Nanobody variants against a DUF7716 domain protein

Target, a DUF7716 domain-containing protein from Gammaproteobacteria: MKKMQGFTNLFSTVNSHTDNDWVYTKMDKWEEEPGNAIFYLISEEEIDDLEEDDKTVENSAGELIPKSLEKENVETWLDVQTLQAIFEVIQKKVTAPDNDILIRAINHYREYDDFMEG

Starting nanobody: DVQLVESGGGLVQAGGSLRLSCAASGFTFSDNKMYWGRQAPGKGREWVSFIFHKSGYTAYASSVKGRFTISRDNAKNTLYLQMNNLKPEDTALYYCAKNEIIRRRPRQSWGQGTQVTVSS

Computed backbone of the complex, before any changes:
Amino acid sequence: MKKMQGFTNLFSTVNSHTDNDWVYTKMDKWEEEPGNAIFYLISEEEIDDLEEDDKTVENSAGELIPKSLEKENVETWLDVQTLQAIFEVIQKKVTAPDNDILIRAINHYREYDDFMEG
Amino acid sequence: DVQLVESGGGLVQAGGSLRLSCAASGFTFSDNKMYWGRQAPGKGREWVSFIFHKSGYTAYASSVKGRFTISRDNAKNTLYLQMNNLKPEDTALYYCAKNEIIRRRPRQSWGQGTQVTVSS
């Protein structure tokens, strides 16, 4: 499990990641302060191993999360491949996009289940 | 049950072309974003291309941009990957995939794959 502090750290980690792992976050923090949100990169194997050891709990959305993150009530946010696609779409239009446009692109995708194209 | 069956792989010389197909069943194909991925020997799975269900928007990894074209035929529940100007480094097992929720957690479902081998 990899913890990523802040959006800049998320962006750099996702761009170099090759497996299609899932990113979890505390949704309230993402909505309030996306630039300073905390993200967790968790593989399917890691969740399976934690479940086998009885170290998972259901979040309020009915998804399995690590028990160590129960108080944060983290939720599945986006998978790595979707994030990479969102970033690729913006990078076609904007050279070296800043965090603000990338965050808007993610929020658009999450709301409309489609890319922000401008 | 979700089923994804890839076909169209084979042995091809560098500079050649192949068209891969993915037959999909067990879900509403037209409502789902679809992916092509590949796994080269001794490497992890790599994202290749992605096509959205609503806009039909496509995205490509930088290593294949300009050479590969993803498309879909919703009437046939089929995903395609046209691969042109193939290089030896494109040698891999190619698979199509979709995201889904299985046993209360997000997962990616993918097919068995179709082998592409590019010789020099």
């Amino acid at each position: 499990m990899k913890k990523m502090q802040g959006f800049t750290n998320l962006f750099s980690t996702v761009n170099s990641h090759t497996d299609n792992d899932w990113v979890y976050t505390k949704m309230d923090k993402w909505e309030e302060e996306p630039g300073n949100a905390i993200f967790y990169l968790i593989s399917e194997e890691e969740i399976d191993d934690l479940e086998e050891d009885d170290k998972t709990v259901e979040n309020s959305a009915g998804e399995l999360i690590p028990k160590s993150l129960e108080k944060e009530n983290v939720e599945t946010w986006l998978d790595v491949q979707t994030l990479q696609a969102i970033f690729e779409v913006i990078q076609k239009k904007v050279t070296a996009p800043d965090n603000d446009i990338l965050i808007r692109a993610i929020n658009h995708y999450r709301e409309y289940d489609d890319f922000m194209e401008g | 049950d979700v089923q994804l069956v890839e076909s169209g792989g084979g042995l091809v010389q560098a500079g050649g072309s192949l068209r891969l197909s993915c037959a999909a069943s067990g879900f509403t194909f037209s409502d789902n974003k679809m992916y092509w991925g590949r796994q080269a020997p001794g490497k992890g799975r790599e994202w290749v291309s992605f096509i959205f269900h609503k806009s039909g928007y496509t995205a490509y990894a930088s290593s294949v941009k300009g050479r590969f074209t993803i498309s879909r035929d919703n009437a046939k529940n089929t995903l395609y990957l046209q691969m042109n100007n193939l290089k030896p480094e494109d040698t891999a097992l190619y698979y199509c995939a979709k995201n889904e929720i299985i046993r209360r957690r997000p997962r990616q479902s993918w097919g068995q794959g179709t082998q592409v081998t590019v010789s020099s």

The site is largely acidic. The nanobody's CDR3 lies against target Glu44, Asp48, Glu51 and Glu58, and also meets target Trp22, Ile47 and Leu64. CDR1 and CDR2 face a target helix carrying Thr82 and Ala85, along with target Tyr109 and the loop from Asp113 to Glu117.

All structures and outcomes here are computed predictions that have not been checked by experiment. Residues are numbered sequentially along each chain, not by an antibody scheme, and belong to the nanobody unless marked as the target's. Each design is compared with its parent sequence, the best one up to that point.

1. With p.Lys54Arg in CDR2, predicted affinity is about the same. Lys54 only grazes target Tyr112 and Asp113, whereas arginine hydrogen-bonds to the backbone of that tyrosine. Lys33 also gains a hydrogen bond to target Thr82. The added bonds bring no evident benefit, and the parent sequence stays.

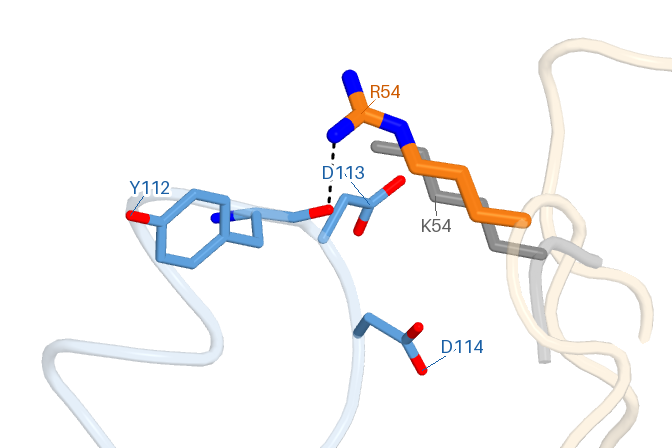
The p.Lys54Arg substitution beside target Tyr112, Asp113 and Asp114, with the old side chain gray, the new one orange and target residues blue. Only one of the repeated predictions is pictured each time, with dashes for its possible hydrogen bonds; the text follows the consensus of the predictions, so the two can differ.

2. In CDR3, p.Arg104His leaves predicted affinity essentially unchanged. Arg104 forms salt bridges with target Glu51 and Glu58, and meets target Leu64 through packing and a backbone hydrogen bond. The histidine cannot be placed reliably, so the contacts do not explain why losing the charge is tolerated. It is not retained.

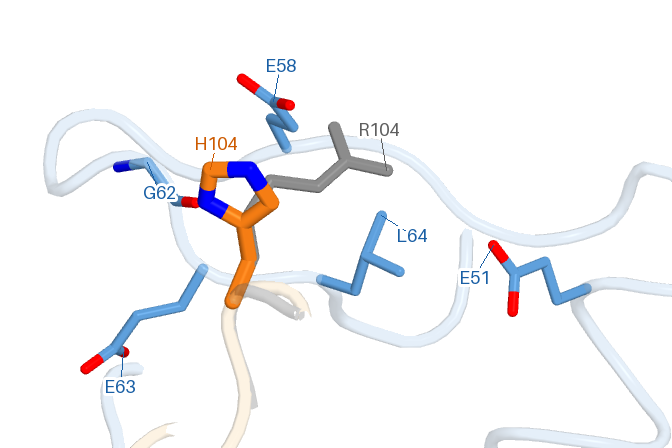
The p.Arg104His substitution near target Glu51, Glu58 and Leu64.

3. Combining p.Arg105Asn and p.Arg107Pro in CDR3 gives lower predicted affinity. Arg105 rests on target Ile47 and pairs with target Asp48 and Glu51, while Arg107 pairs with target Glu44 and Asp48. Neither replacement has a dependable modelled position. Removing two positive charges beside an acidic helix is a plausible cost, though the two effects cannot be separated. Both arginines stay.

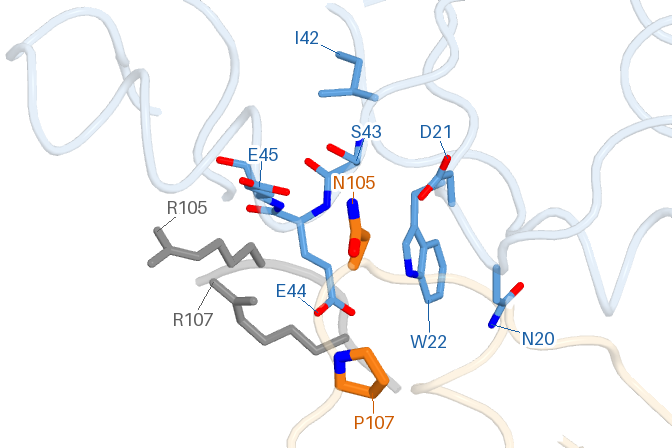
The p.Arg105Asn and p.Arg107Pro variant laid onto the parent's pose, near target Asn20, Trp22 and Glu44.

4. For p.Arg105His with p.Pro106Thr, predicted affinity is lower, and the pair is dropped. In the parent sequence, Arg105 makes its two salt bridges and Pro106 sits against target Trp22 and Thr76. The new arrangement is uncertain. Histidine's mostly neutral state, the loss of proline's rigid ring, or both could be responsible.

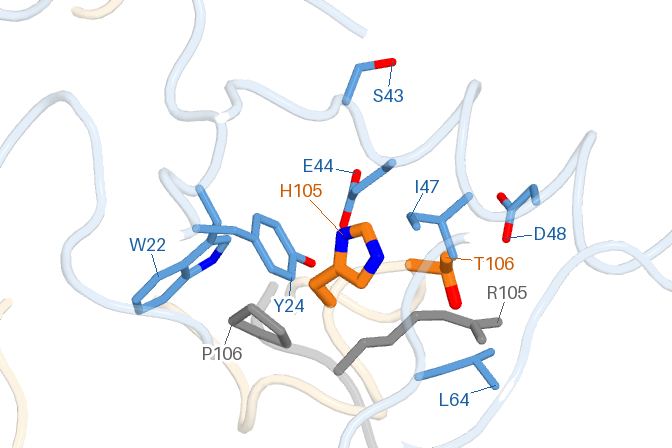
The p.Arg105His and p.Pro106Thr substitutions among target Trp22, Tyr24, Ile47 and Asp48.

5. Pairing p.Tyr57Trp in CDR2 with p.Asn99Met in CDR3 yields similar predicted affinity. The ring at 57 keeps target Phe115 and trades target Glu117 for Val89. Methionine keeps Asn99's contact with target Trp22 but replaces its hydrogen bond to target Asp79 with packing. The nanobody shifts, and gains and losses may cancel. Neither substitution is kept.

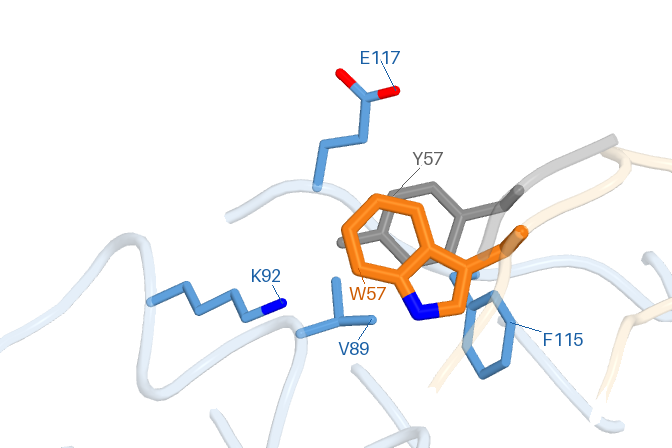
The p.Tyr57Trp substitution with target Val89, Lys92, Phe115 and Glu117.

6. With p.Ala59Tyr in CDR2 and p.Arg104Lys in CDR3, predicted affinity is higher. Ala59 has no consistent contact, whereas tyrosine reaches target Glu88. Lysine preserves the salt bridge to target Glu58 and the backbone bond to target Leu64, but not the bridge to target Glu51. The tyrosine's added surface may help, although this design does not isolate it. Both substitutions enter the parent sequence.

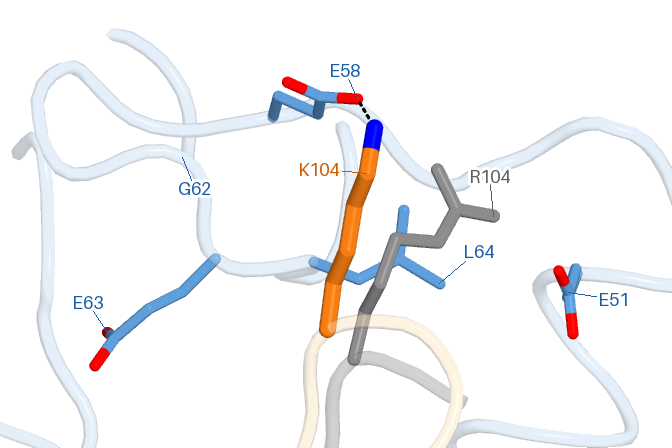
The p.Arg104Lys substitution facing target Glu51, Glu58 and Leu64.

7. In CDR1, p.Lys33His makes little difference to predicted affinity. In the current parent sequence, Lys33 forms a salt bridge with target Asp79 and a hydrogen bond with target Thr82. Histidine instead hydrogen-bonds to target Tyr109 and Asp113, apparently an even exchange of polar contacts. Lysine remains.

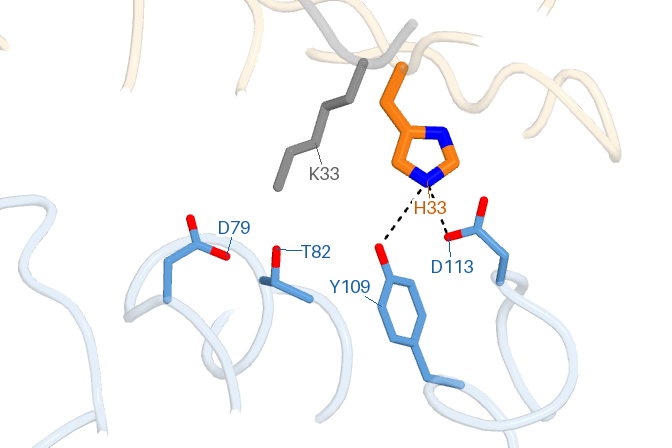
The p.Lys33His substitution amid target Asp79, Thr82, Tyr109 and Asp113.

8. The CDR2 substitution p.Tyr57Phe gives much higher predicted affinity. Tyrosine lies against target Phe115, yet phenylalanine, lacking the hydroxyl, only brushes target Asp114, so its own contacts do not explain the gain. The benefit may be indirect. Lys33 now packs against target Tyr109, and framework Trp47 leaves target Gln81 to pack and hydrogen-bond with target Glu88. This design becomes the parent sequence.

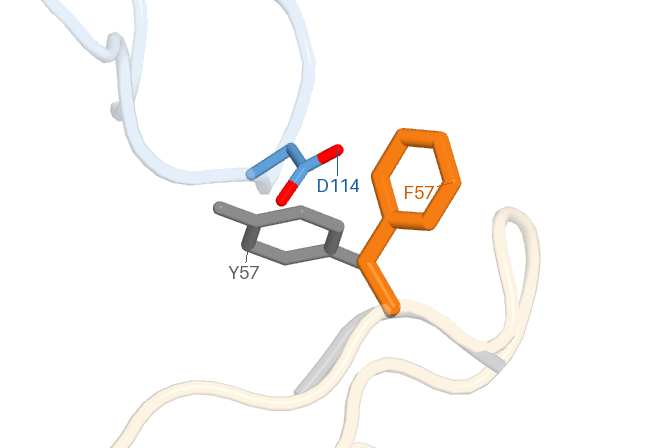
The p.Tyr57Phe substitution near target Asp114, with the previous binder laid onto the new pose.

9. When p.Phe52Lys in CDR2 accompanies p.Pro106Val in CDR3, predicted affinity is much lower. Phe52 lies across target Tyr109, Asp113, Asp114 and Phe115, and Pro106 meets target Trp22 and Thr76. Neither new residue is positioned with confidence. Losing either ring could disrupt packing, even though lysine's charge might seem to suit the acidic loop. The parent sequence stands.

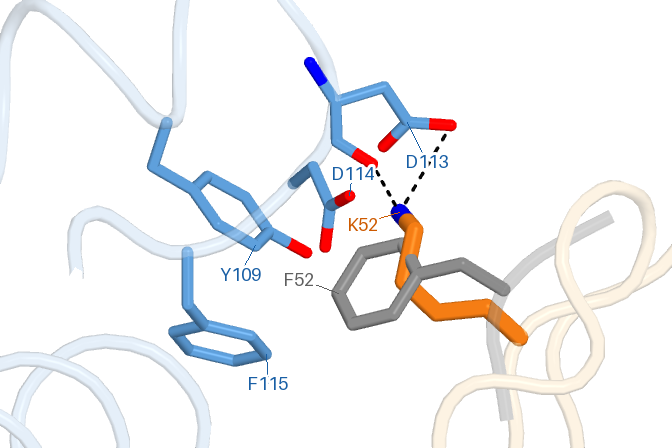
The p.Phe52Lys substitution beside target Tyr109, Asp113, Asp114 and Phe115.

10. A design carrying p.Phe52Asn and, in CDR3, p.Gln108Tyr has much lower predicted affinity and is set aside. Asparagine replaces broad aromatic packing with hydrogen bonds to target Asp114 and the backbone of target Asp113. Gln108 bonds to target Gln81 and, through its backbone, target Glu44, while tyrosine instead engages target Trp22 and Asp79. The nanobody moves, and Lys33 loses its salt bridge to target Asp113. Either substitution could contribute.

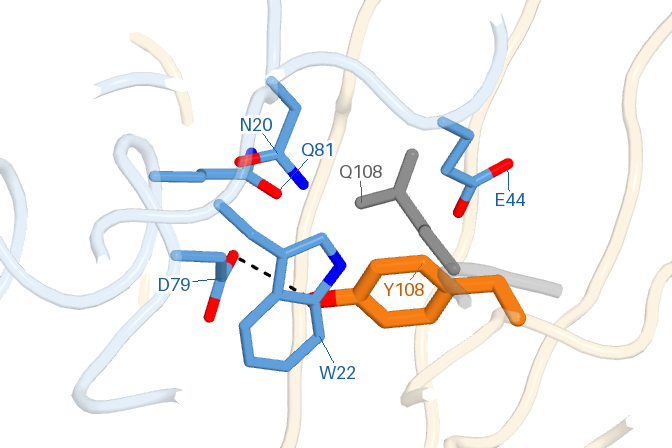
The p.Gln108Tyr substitution with target Trp22, Glu44, Asp79 and Gln81.

11. Together, p.Phe52Tyr and p.Lys104Arg make predicted affinity much lower, and neither is kept. No reliable structure shows what becomes of Phe52's packing or Lys104's salt bridge to target Glu58. Since arginine fits at 104 in the starting nanobody, an ill-fitting hydroxyl at 52 is a reasonable suspicion, but it is not tested alone.

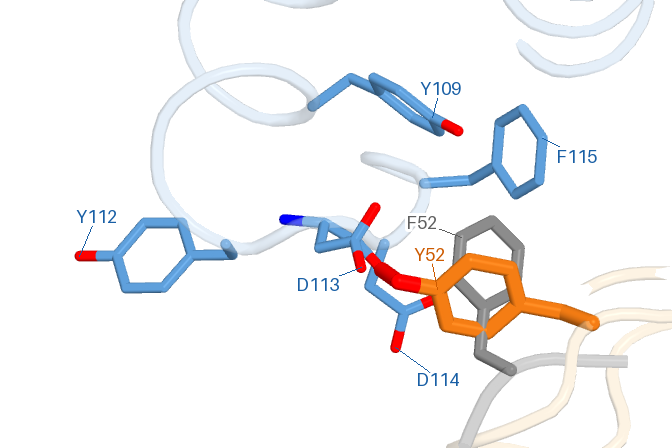
The p.Phe52Tyr substitution near target Tyr109 and Tyr112 through Phe115.

12. The reversion p.Tyr59Ala lowers predicted affinity. In the current parent sequence, Tyr59 packs against target Val89, Asp114, Phe115 and Glu117, with hydrogen bonds to target Asp114 and the backbone of target Phe115. Alanine scarcely reaches target Glu88, and the pose changes, taking Lys33 away from target Tyr109. This supports a role for the large, hydrogen-bonding ring, which stays.

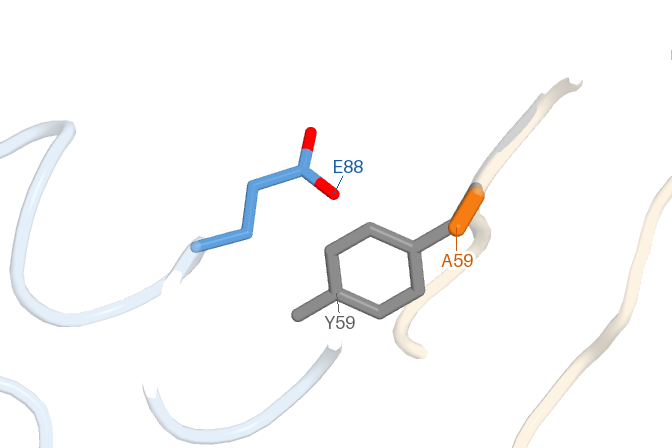
The p.Tyr59Ala substitution near target Glu88, with the parent superposed on the new pose.

13. With p.Gln108Tyr alone, predicted affinity is much lower. The bonds to target Glu44 and Gln81 again give way to contacts with target Trp22 and Asp79. The nanobody shifts, and Lys33 no longer packs against target Tyr109 and Asp113. The bulky ring appears to make its contacts at the expense of the wider fit, and is costly even with Phe52 intact. Glutamine remains.

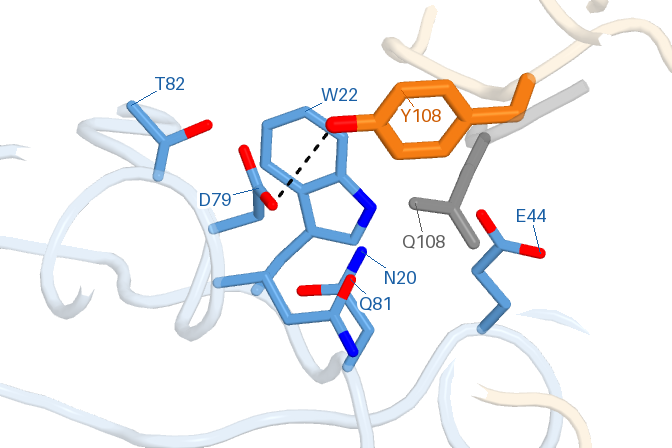
The p.Gln108Tyr substitution among target Trp22, Glu44, Asp79, Gln81 and Thr82.

14. For p.Lys33Leu, predicted affinity is far lower. Lys33 packs against target Tyr109 and Asp113, hydrogen-bonding to the first and forming a salt bridge with the second. Leucine makes only glancing contact with that tyrosine, and Trp47 loses target Ala85 and Glu88. Given the earlier tolerance of histidine, polar bonding seems more important here than a full charge. Lysine is retained.

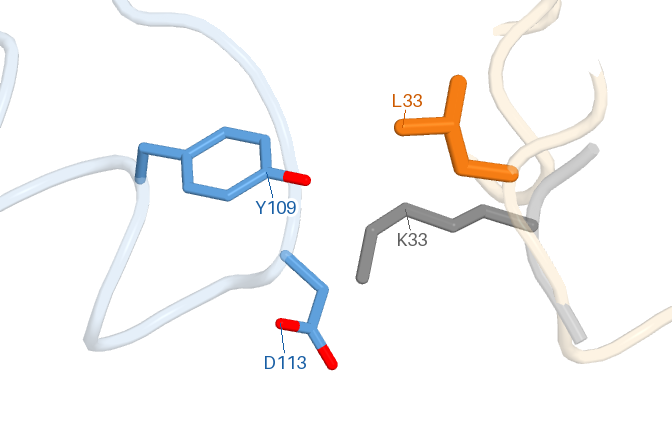
The p.Lys33Leu substitution facing target Tyr109 and Asp113.

15. Joining p.Tyr59Ala with p.Gln108Leu results in much lower predicted affinity, so the parent sequence stays. Alanine again gives up the network around target Asp114 and Phe115, and the pose moves. Leucine keeps the backbone bond to target Glu44 but loses the bond to target Gln81. The drop exceeds that of p.Tyr59Ala alone, suggesting that the glutamine's amide contributes.

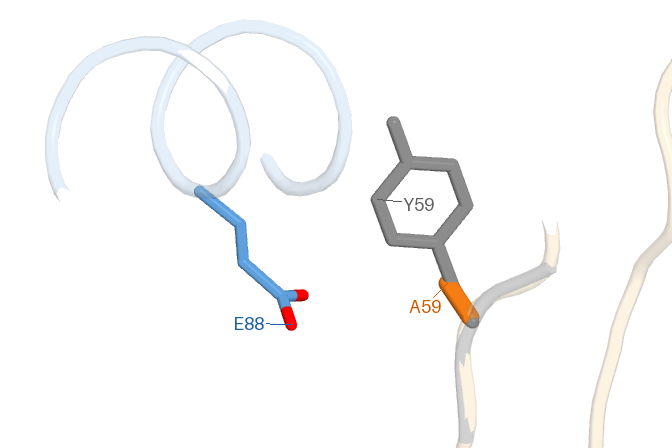
The p.Tyr59Ala substitution beside target Glu88, with the parent laid onto this variant's pose.

16. In CDR2, p.Phe50Leu sharply lowers predicted affinity. Phe50 rests against target Ala85 and Phe115, while leucine only skims target Gln81 and Ala85. The nanobody settles differently, and Lys33 loses its hold on target Tyr109. A smaller, branched side chain probably cannot span helix and loop as the ring does. Phe50 is kept.

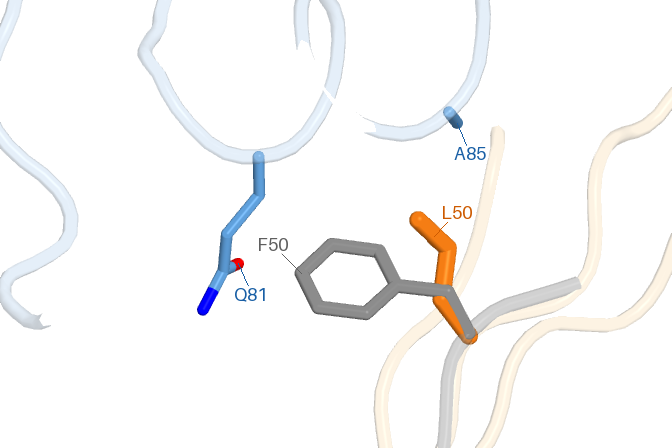
The p.Phe50Leu substitution near target Gln81 and Ala85, with the parent overlaid on the new pose.

17. With p.Asn99Val in CDR3, predicted affinity is lower. Valine still meets target Trp22 but cannot hydrogen-bond to target Asp79, and Lys33 loses its packing against target Tyr109. Methionine also lacks the Asp79 bond in design 5, without a net penalty, so valine's short, branched shape may matter too. Asparagine stays.

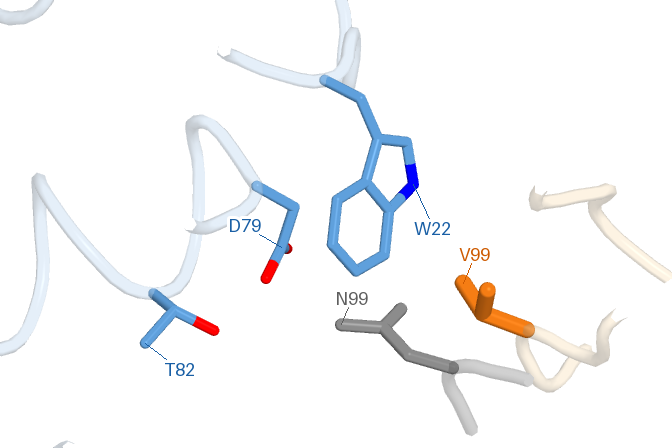
The p.Asn99Val substitution with target Trp22, Asp79 and Thr82.

18. The single substitution p.Phe52Met gives lower predicted affinity and is not adopted. Methionine retains packing against target Tyr109 and Phe115 but loses target Asp113 and Asp114. The pose shifts, and Lys33's salt bridge to target Asp113 breaks. A flexible hydrophobic chain seems to replace only part of the flat ring's surface.

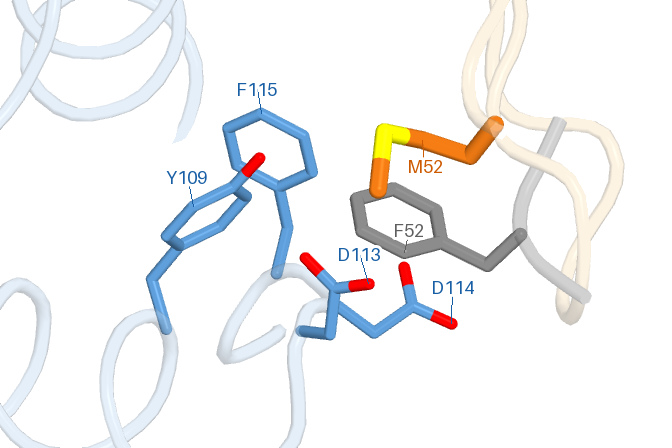
The p.Phe52Met substitution against target Tyr109, Asp113, Asp114 and Phe115.

19. For p.Arg105Lys in CDR3, predicted affinity is higher. Lysine keeps the salt bridges to target Asp48 and Glu51 and the contact with target Ile47, and adds packing against target Glu51 and Leu64. Trp47 also gains contact with target Gln84. The slimmer side chain may fit more closely while supplying the same charge, and it is carried forward.

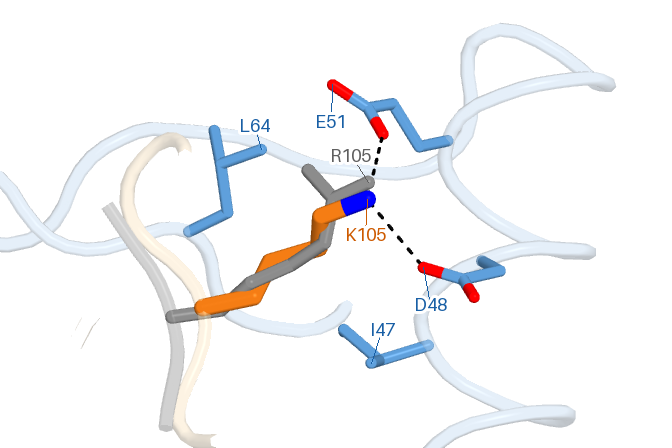
The p.Arg105Lys substitution among target Ile47, Asp48, Glu51 and Leu64.

Design 19 is the best overall, carrying p.Tyr57Phe, p.Ala59Tyr, p.Arg104Lys and p.Arg105Lys. Its predicted affinity is much higher than that of the starting nanobody, and its interface is modelled with confidence.

Final sequence: DVQLVESGGGLVQAGGSLRLSCAASGFTFSDNKMYWGRQAPGKGREWVSFIFHKSGFTYYASSVKGRFTISRDNAKNTLYLQMNNLKPEDTALYYCAKNEIIRKKPRQSWGQGTQVTVSS

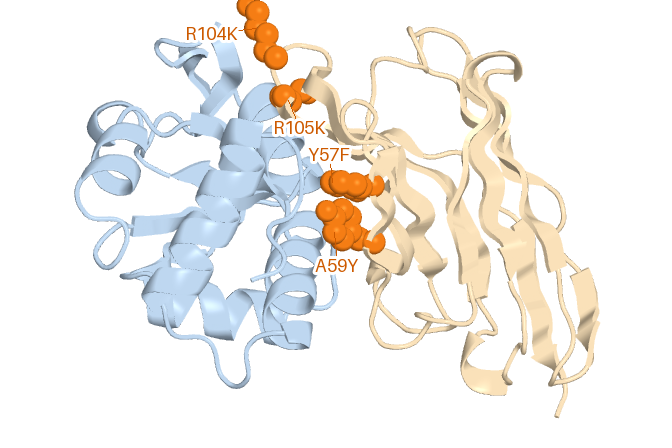
The final complex, with the target pale blue, the nanobody pale orange and side chains that differ from the start as orange spheres.

The predictions favor aromatic CDR2 residues against the target's Asp113 to Glu117 loop and the nearby helices: phenylalanine at 50 and 52, and tyrosine at 59 for both packing and hydrogen bonds. Phenylalanine is also preferred to tyrosine at 57, apparently for indirect reasons. Position 33 is best kept polar and able to bond to target Tyr109 and Asp113. Framework Trp47, which is never varied, packs along target Gln84, Ala85 and Glu88.

In CDR3, the predictions favor positive side chains facing target Asp48, Glu51 and Glu58. The case for lysine is clearest at 105 and weaker at 104, where histidine is also tolerated. Asn99 and Gln108 supply amides for target Asp79 and Gln81. Pro106 and Arg107 are sensible to keep, although each is changed only alongside another residue. The models disfavor replacing the rings at 50, 52 or 59 with nonaromatic side chains, as well as leucine at 33, valine at 99 and tyrosine at 108. A new local contact appears to be worth little if it pulls the nanobody away from target Tyr109 and Asp113.